# Fitting a minibinder to the strands of a DUF1934 protein

The site on this DUF1934 domain-containing protein from Salisediminibacterium poses a mixed chemical problem. Its strands carry leucines, methionines and tyrosines among charged residues, so a binder has to cover greasy surface without stranding charges away from water.

Here a script makes substitutions in a 93-residue minibinder, each time starting from the best design so far, called the parent sequence. All structures and binding changes come from a computational model's assessment of each variant, not from measurement.

Target sequence: MTHKGQAVHVRIHTLITDGDRQESHTMEAGGRLLQGSGLLVIRFTEPKEAGERPTTQQIKCTESEMTVRRQGQVTMNQRFSEGVTTEGVYETPELRMPMETTTTRLSQEWDDVSGRGEIALSYDLVLQGEKTGRYDMTITLKEATAT

Starting binder: DPKEFKRLLIRAFIYYMFGKPSEEEEPLDELLEAISNPGAFSFSPDDDSEEFLAQLEALLRLIYKRFASKMSKSEKKAFSRAINLVAQALAAR

Backbone model:
């Protein structure tokens, strides 16, 4: 298939809660969206730090499962499945960090009329045997006006 | 406390993972305070696994590489000392 999808603006907001501590992070990028038959595939290049190689990200989201694949300065592959504990790994040239996620919520929607969509994902993350908190992620998609 | 130090390091790594810090946040400040107090942590080849020590060294080097420009001279020295302690413990295995 040669279809490249449509241009979208991607906003990812993650709220991290760990006991009394709470913080949030936001990332925005221009990207591409393919959608159909209950599937959303989003591709974008992450904003990069000075001196790092670019990292591309692909998010595949069905009704029940989401995968995040990152390649470049960071190599990462993580699967999220509602009600399930799954494993992944976060790698840089310096570091390999195994990850465990337990997914408590996953939903996705795209509205062709408005050109807007959202993925909501909630999970608990364990790194090196340490619970690091609850992560509530919202991915907001908007059709780009300048194709 | 080596467990607490590991937890602070993992918090600083999460901060790194989820995007650029726009402003200095408490997890990095806590780590820098802990690392500046050498009595607050120790590493043992007998008590800590090779995998744990190697990952800890990698985390320290990664955080140092990313945030050294925001550290004082004494904080950089404390960081180098911590890396050396972990490397020594790893080498003694």
């Amino acid at each position: 298939m040669t279809h490249k999808g449509q241009a979208v603006h991607v906003r990812i907001h993650t709220l991290i809660t760990d006991g009394d501590r709470q913080e949030s992070h936001t990332m925005e990028a221009g990207g591409r969206l393919l959608q159909g038959s209950g599937l959303l595939v989003i591709r974008f290049t992450e904003p990069k730090e000075a001196g790092e190689r670019p990292t591309t990200q692909q998010i595949k989201c069905t009704e029940s499962e989401m995968t995040v694949r990152r390649q470049g300065q960071v190599t990462m592959n993580q699967r999220f499945s509602e009600g399930v504990t799954t494993e992944g790994v976060y790698e840089t040239p310096e570091l390999r960090m195994p990850m465990e996620t337990t997914t408590t919520r996953l939903s996705q929607e795209w509205d062709d009329v408005s050109g807007r969509g959202e993925i909501a994902l909630s999970y608990d993350l364990v790194l090196q045997g340490e619970k690091t908190g609850r992560y509530d992620m919202t991915i907001t998609l908007k059709e780009a006006t300048a194709t | 406390d080596p467990k607490e130090f590991k937890r602070l390091l993992i918090r600083a790594f999460i901060y790194y993972m989820f995007g650029k810090p726009s402003e200095e946040e408490e997890p990095l400040d806590e780590l820098l305070e802990a690392i500046s107090n050498p009595g607050a942590f120790s590493f043992s080849p007998d008590d800590d696994s090779e995998e744990f020590l190697a990952q800890l060294e990698a985390l320290l080097r990664l955080i140092y590489k990313r945030f050294a420009s925001k550290m004082s001279k004494s904080e950089k020295k404390a960081f180098s000392r911590a890396i050396n302690l972990v490397a020594q413990a790893l080498a003694a295995r």

Residues belong to the binder unless identified as the target's.

## The contact faces of helices 1 and 3

The first variant combines K6E, I10H, R11V and M17K in helix 1. K6 and I10 start against target E130, R11 beside the similarly charged target R21, and M17 against target Y90. Next to the parent sequence, this variant is predicted to bind far worse, and it is dropped. No reliable bound arrangement emerges. Making nonpolar contact residues polar or charged is a plausible cause, though no single substitution can be blamed.

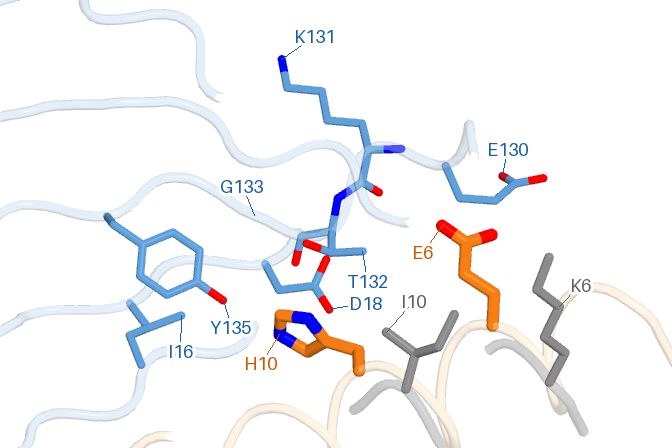
I10H and K6E, with old side chains in gray, new ones in orange, and target residues including E130, K131 and T132 in blue. Dashes in these pictures mark polar contacts in a single prediction; the text goes by what most predictions agree on, which may be fewer bonds.

Q55D changes a helix 3 glutamine that hydrogen-bonds to target Q128 and the backbone of target R96. The prediction for Q55D is that binding stays about flat, so Q55 remains. Aspartate keeps the bond to target Q128 but loses the backbone bond, while F18 slips off target T14 and H25. The backbone bond appears dispensable.

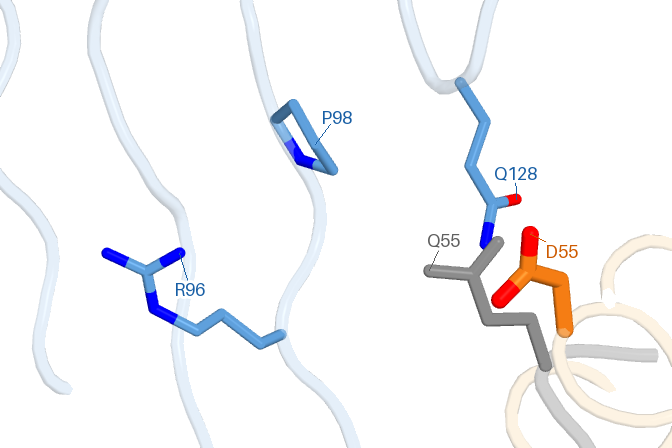
Q55D beside target R96, P98 and Q128.

Next come F13G, I14L, Y16H and Q55H. F13 nestles among target Y90, L95, M97 and L127, I14 meets target T132, Y16 hydrogen-bonds to target E52, and Q55 bridges target R96 and Q128. With the parent sequence as the baseline, the set sharply lowers predicted affinity and is discarded. The binder cannot be placed with confidence. Glycine removes an entire aromatic ring and tends to loosen helices, making F13G a suspect, though an unproven one.

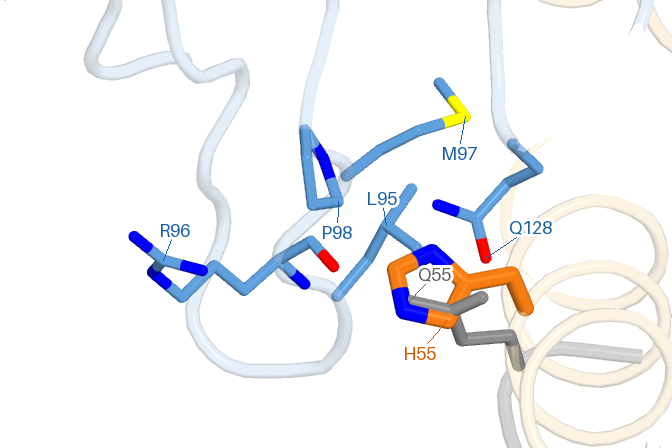
Q55H with target L95, R96, M97 and Q128.

## The loop after helix 1

K6R, F18G, K20E and S36E are tried together. K6 touches target E130 and the loop residue F18 lies against target T14, H25 and Y135, while K20 in the loop and S36 in helix 2 have no lasting contacts. Versus the parent sequence, this variant is predicted to be the weaker binder and is set aside. Its placement is uncertain, but stripping the side chain from position 18 may cost useful packing.

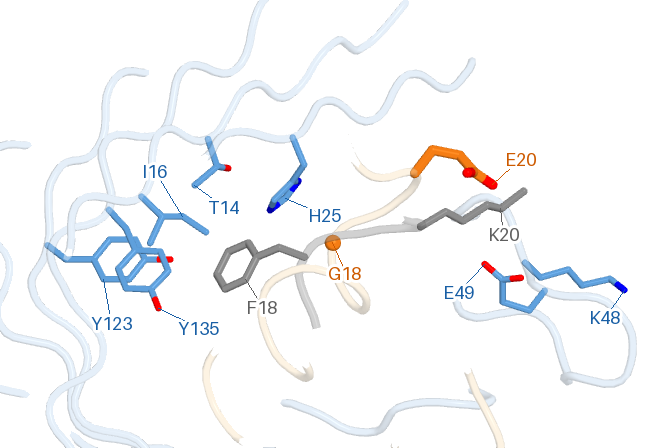
F18G and K20E near target T14, H25, K48, E49 and Y135.

F18L alone exchanges that same ring, resting on target T14, H25 and Y135, for a smaller nonpolar group. For this variant, predicted binding improves, and it becomes the parent sequence. Leucine holds target T14 and H25 but releases target Y135. Y15 gains a hydrogen bond to the backbone of target S24, K20 reaches target P47 and K48, and Q55 loses its packing against target Q128. Leucine may let the loop settle more comfortably while still covering the surface.

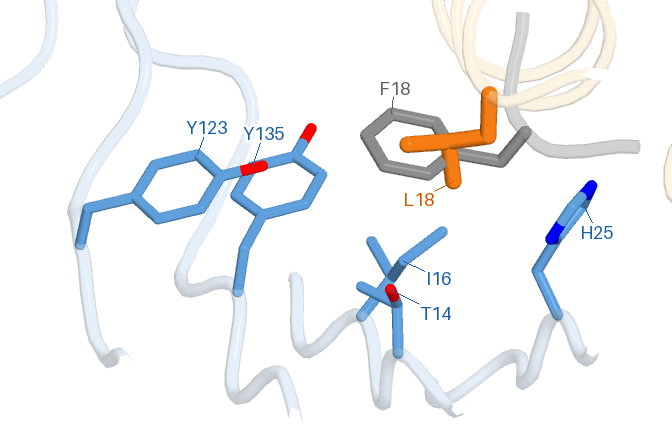
F18L among target T14, I16, H25 and Y135.

## Across the helices and their edges

E26Q in helix 2 is paired with L59M in helix 3. In the current parent sequence, neither old residue touches the target consistently. Once modelled, the variant outperforms the parent sequence, and both substitutions are kept. Q26 still lacks a steady contact, and M59 only grazes target L95, M97 and Q128. Elsewhere, E30 meets target R21 and L62 meets target E94, while F13 leaves target L127. The benefit may come from a shift in seating, attributable to either substitution or both.

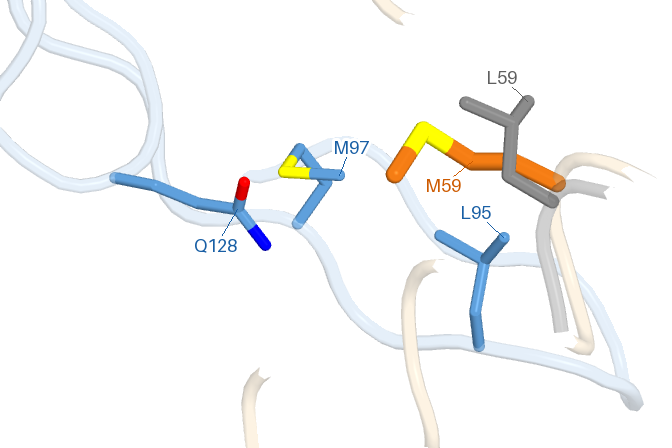
L59M near target L95, M97 and Q128.

R7W replaces a helix 1 arginine that just brushes target D18. Next to the parent sequence, the R7W variant is expected to bind worse, so arginine stays. Tryptophan lies against target K131 and T132, and K65 gains a salt bridge to target E94, but E30 parts from target R21. A flexible positive side chain may suit this charged edge better than a bulky ring, even when the ring adds contacts.

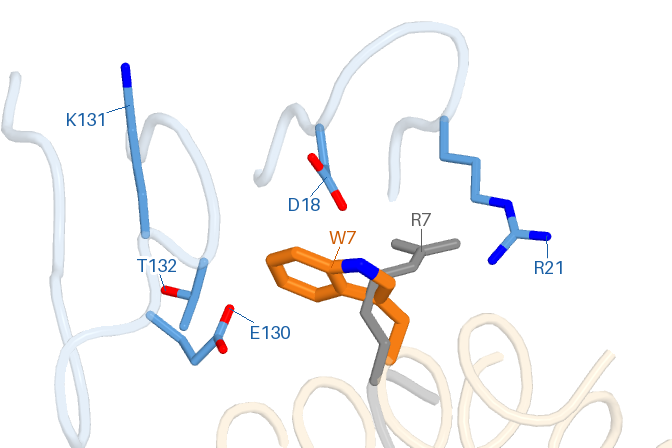
R7W with target D18, R21, K131 and T132.

Another variant carries E4Q, I10L, P21I and M59I. E4 has no stable partner, I10 skims target L127, Q128 and T132, loop residue P21 rests on target H25, and M59 grazes target L95, M97 and Q128. The computed call is that binding is far down, and nothing is kept.

L10 now meets target L127 and E130, I59 meets target L95 and M97, and I21 moves to target E49. However, the hydrogen bonds from Y15 to target S24 and from the G19 backbone to target H25 disappear. Losing proline's rigidity may rearrange the loop, although the branched isoleucine in helix 3 could also contribute.

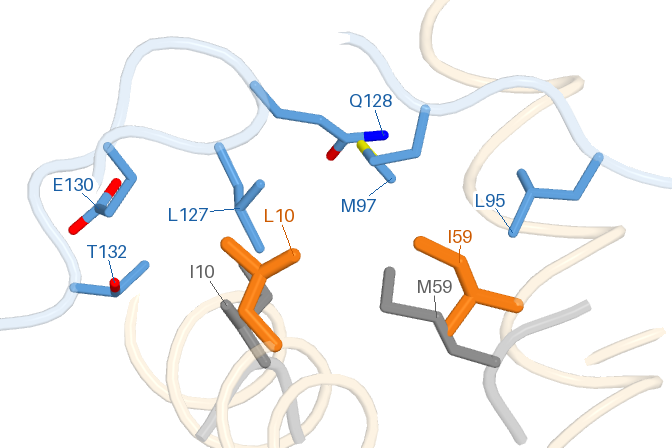
M59I and I10L alongside target L95, M97, L127 and E130.

R11T, I14F, E23A and A58L follow. R11 borders target R21, I14 fits among target L125, L127, T132 and Y135, the binder's E23 touches target T26, and A58 faces target E94 and L95. Taking the parent sequence as the baseline, these substitutions greatly lower modelled affinity and are rejected. There is no dependable structure to inspect, but larger side chains at 14 and 58 may crowd places already in contact.

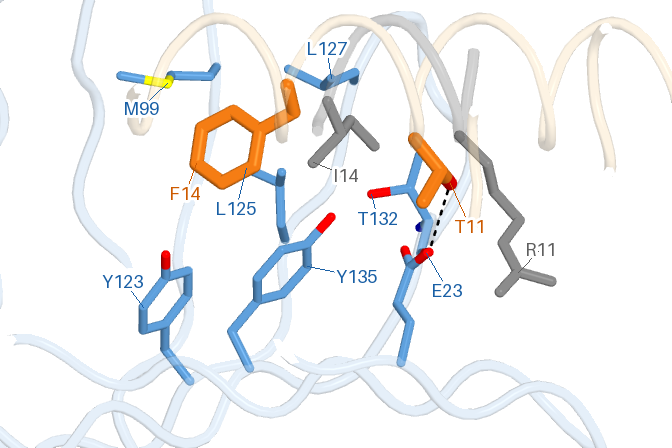
I14F and R11T near target E23, L125, L127, T132 and Y135.

E4D shortens an acidic side chain near the start of helix 1 that has no persistent target contact. Versus the parent sequence, E4D is predicted to be the stronger binder, and it is carried forward. D4 makes no steady contact either, although P27 now touches target E23. The contacts do not readily explain this gain.

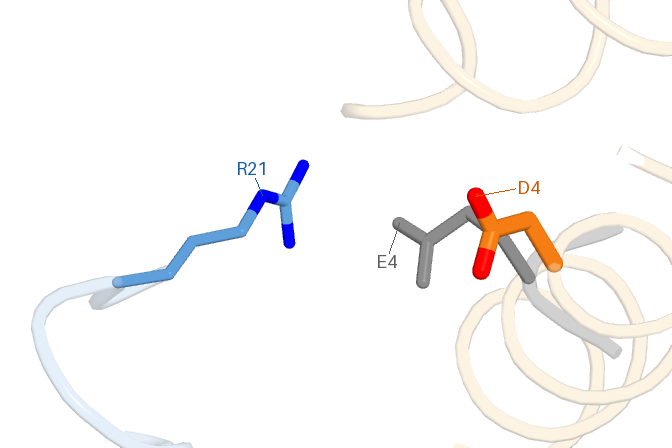
E4D shown with target R21.

P21E and R66H alter the loop proline lying on target H25 and a helix 3 arginine that touches target E49 and forms a salt bridge with target E52. For this variant, predicted binding deteriorates severely, and the parent sequence stands. E21 contacts target H25 and T26, while H66 stays against target E49 without the salt bridge. Mostly neutral histidine is probably a poor partner for this acidic loop, and replacing proline may add to the cost.

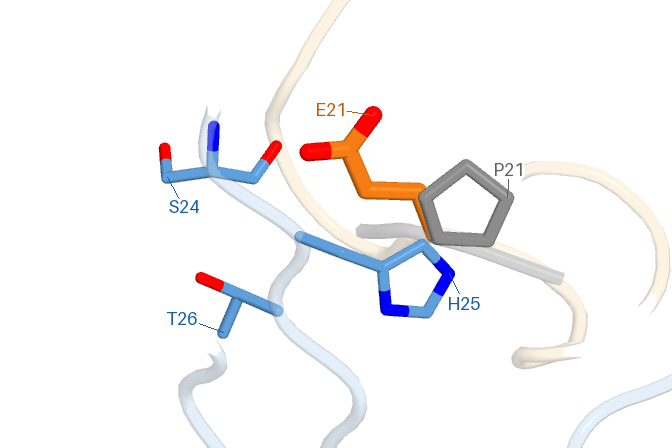
P21E beside target S24, H25 and T26.

## Helix 1 and the adjoining loop

I10L now appears alone, changing the isoleucine that lightly touches target L127, Q128 and T132. On assessment, the variant is predicted to perform like the parent sequence, and I10 is retained. Leucine settles against target L127 and E130, and R7 bonds to the backbone of target K131, while R11 loses its packing with target R21. Either isomer seems acceptable, which suggests that the earlier loss involving I10L depended on its companion substitutions.

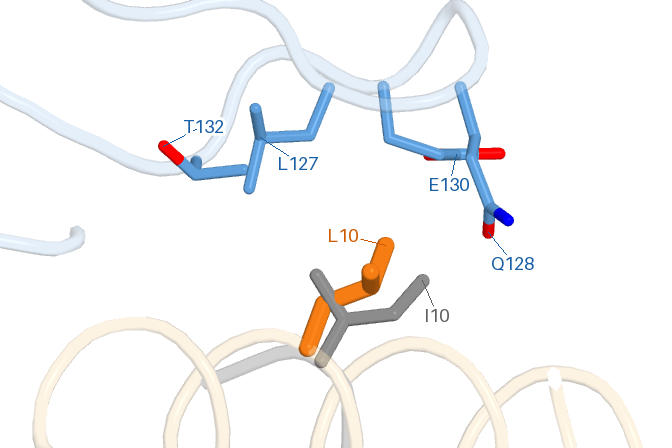
I10L with target L127, Q128, E130 and T132.

F13I and L18Q change the ring that covers target Y90, L95 and M97 and the leucine that covers target T14, I16 and H25. Next to the parent sequence, this variant binds far worse in the prediction and is abandoned. I13 reaches only target M97, and Q18 only target H25. A new salt bridge from R7 to target E130 apparently cannot offset the lost nonpolar packing, though each substitution's share is unknown.

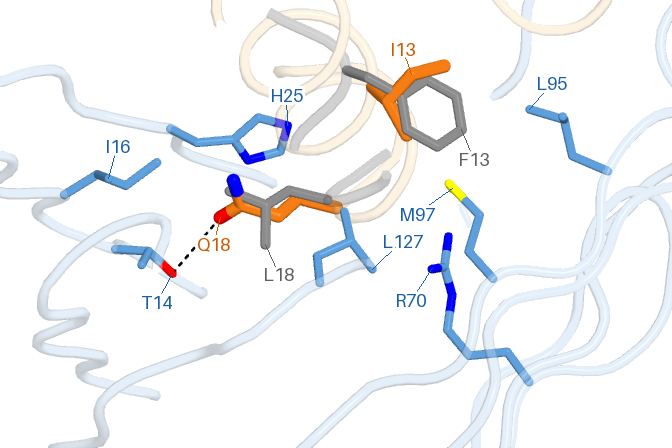
L18Q and F13I among target T14, I16, H25, L95 and M97.

I14A, G19P, E25S and N84R arrive together. I14 contacts target L125, L127, T132 and Y135, and the G19 backbone hydrogen-bonds to target H25. E25 in the loop and N84 in helix 4 have no regular partners. The call here is that predicted binding is up, and all four enter the parent sequence.

P19 preserves the backbone bond and adds packing against target M27, E46 and R70. A14 touches only target T132, S25 brushes target E23, and R84 has no steady contact. I10 closes in on target L127 and Q128, while hydrogen bonds to the backbone of target S24 and T26 are lost. Proline may both stiffen the loop and fill space, and alanine may let helix 1 reseat, but their effects cannot be separated.

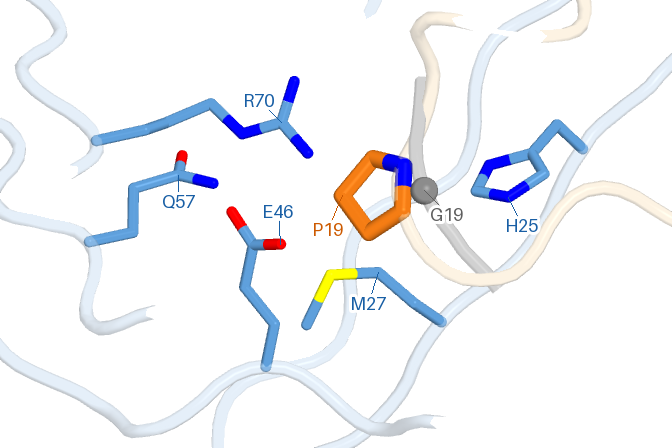
G19P with target H25, M27, E46 and R70.

I10L and Q55D are then combined. I10 now lies against target L127, Q128 and E130, and Q55 bonds to the backbone of target R96. The pair keeps predicted affinity near the parent sequence's baseline and is not adopted. L10 retains target Q128 and E130, D55 touches target L95 and bonds to target Q128, and R66 loses its salt bridge to target E52. As when tried separately, both substitutions seem tolerated.

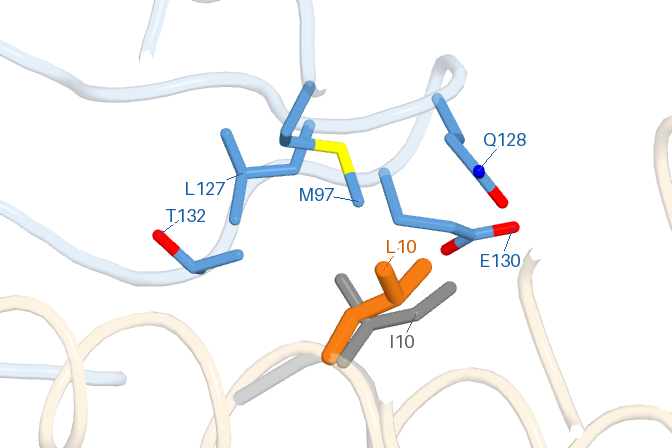
I10L near target M97, L127, Q128 and E130.

K20N and Q88E replace a loop lysine lying along target P47, K48 and E49 and a helix 4 glutamine with no stable contact. Versus the parent sequence, the variant is expected to be about as good a binder, so the parent is unchanged. N20 touches only target P47, and E88 finds no partner. Lysine's longer reach seems to add little.

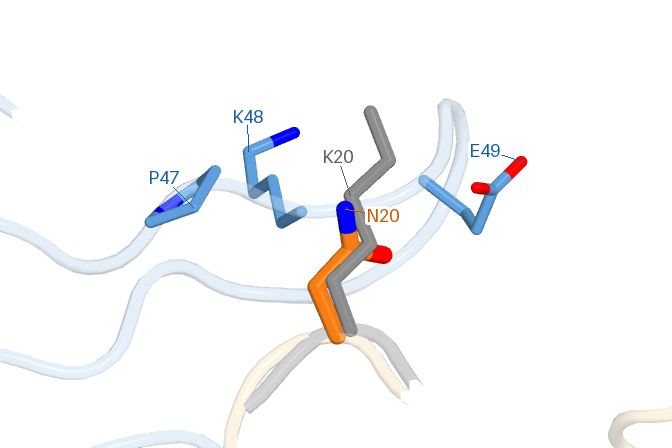
K20N beside target P47, K48 and E49.

Y15D swaps out a helix 1 tyrosine that spreads over target I16, E23 and H25. For this variant, modelled binding deteriorates, and tyrosine stays. Aspartate gives up that packing and sits near the negative charge of target E23. P19 also loses its bond to target H25, and P27 its contact with target E23. Lost surface and charge repulsion probably both contribute.

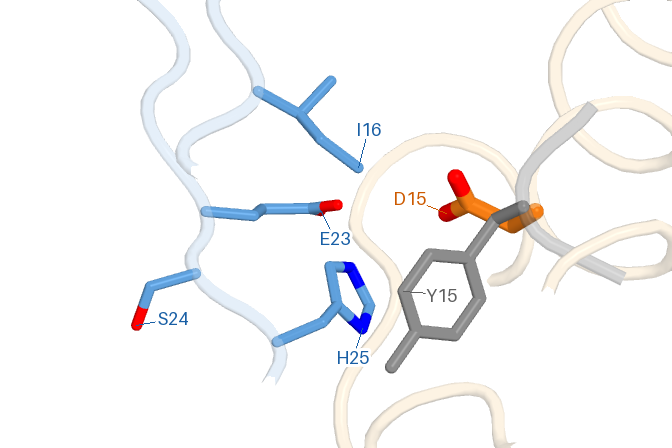
Y15D with target I16, E23, S24 and H25.

## The interface as a whole

The best design carries E4D, I14A, F18L, G19P, E25S, E26Q, L59M and N84R. It is predicted to bind far better than the starting binder, with a confidently modelled interface.

Final binder: DPKDFKRLLIRAFAYYMLPKPSEESQPLDELLEAISNPGAFSFSPDDDSEEFLAQLEAMLRLIYKRFASKMSKSEKKAFSRAIRLVAQALAAR

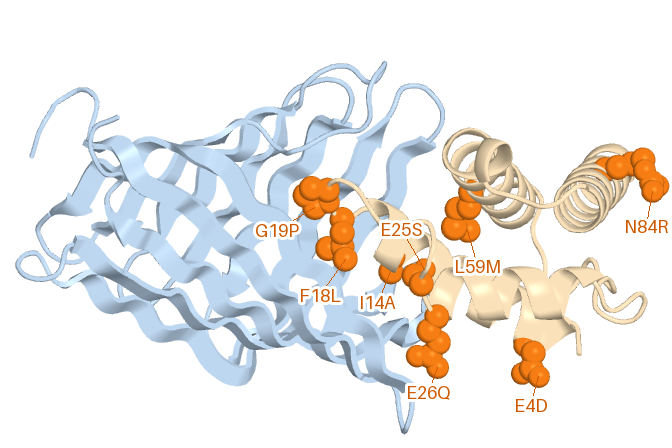
The final complex, with the target in pale blue, the binder in pale orange and side chains that differ from the start as orange spheres.

The predictions favor a nonpolar center: F13 over target Y90, L95 and M97, and M17 against target Y90, M99 and L127, flanked by A58, M59 and L62. Around target H25, single substitutions support tyrosine over aspartate at 15 and leucine over phenylalanine at 18. A small residue at 14 and prolines at 19 and 21 also look suitable, though that evidence comes only from combined changes.

At the rim, the favored design pairs opposite charges: R11 with target D18, E30 with target R21, and R66 with target E49 and E52. There is some freedom at 10 (isoleucine or leucine), 20 (lysine or asparagine) and 55 (glutamine or aspartate). Aspartate is preferred to glutamate at 4 for no evident reason.

The predictions argue against tryptophan at 7 and an acid at 15. Less directly, they also discourage shrinking F13, putting glycine or a polar residue at 18, adding bulk at 14 and 58, and replacing P21 or R66.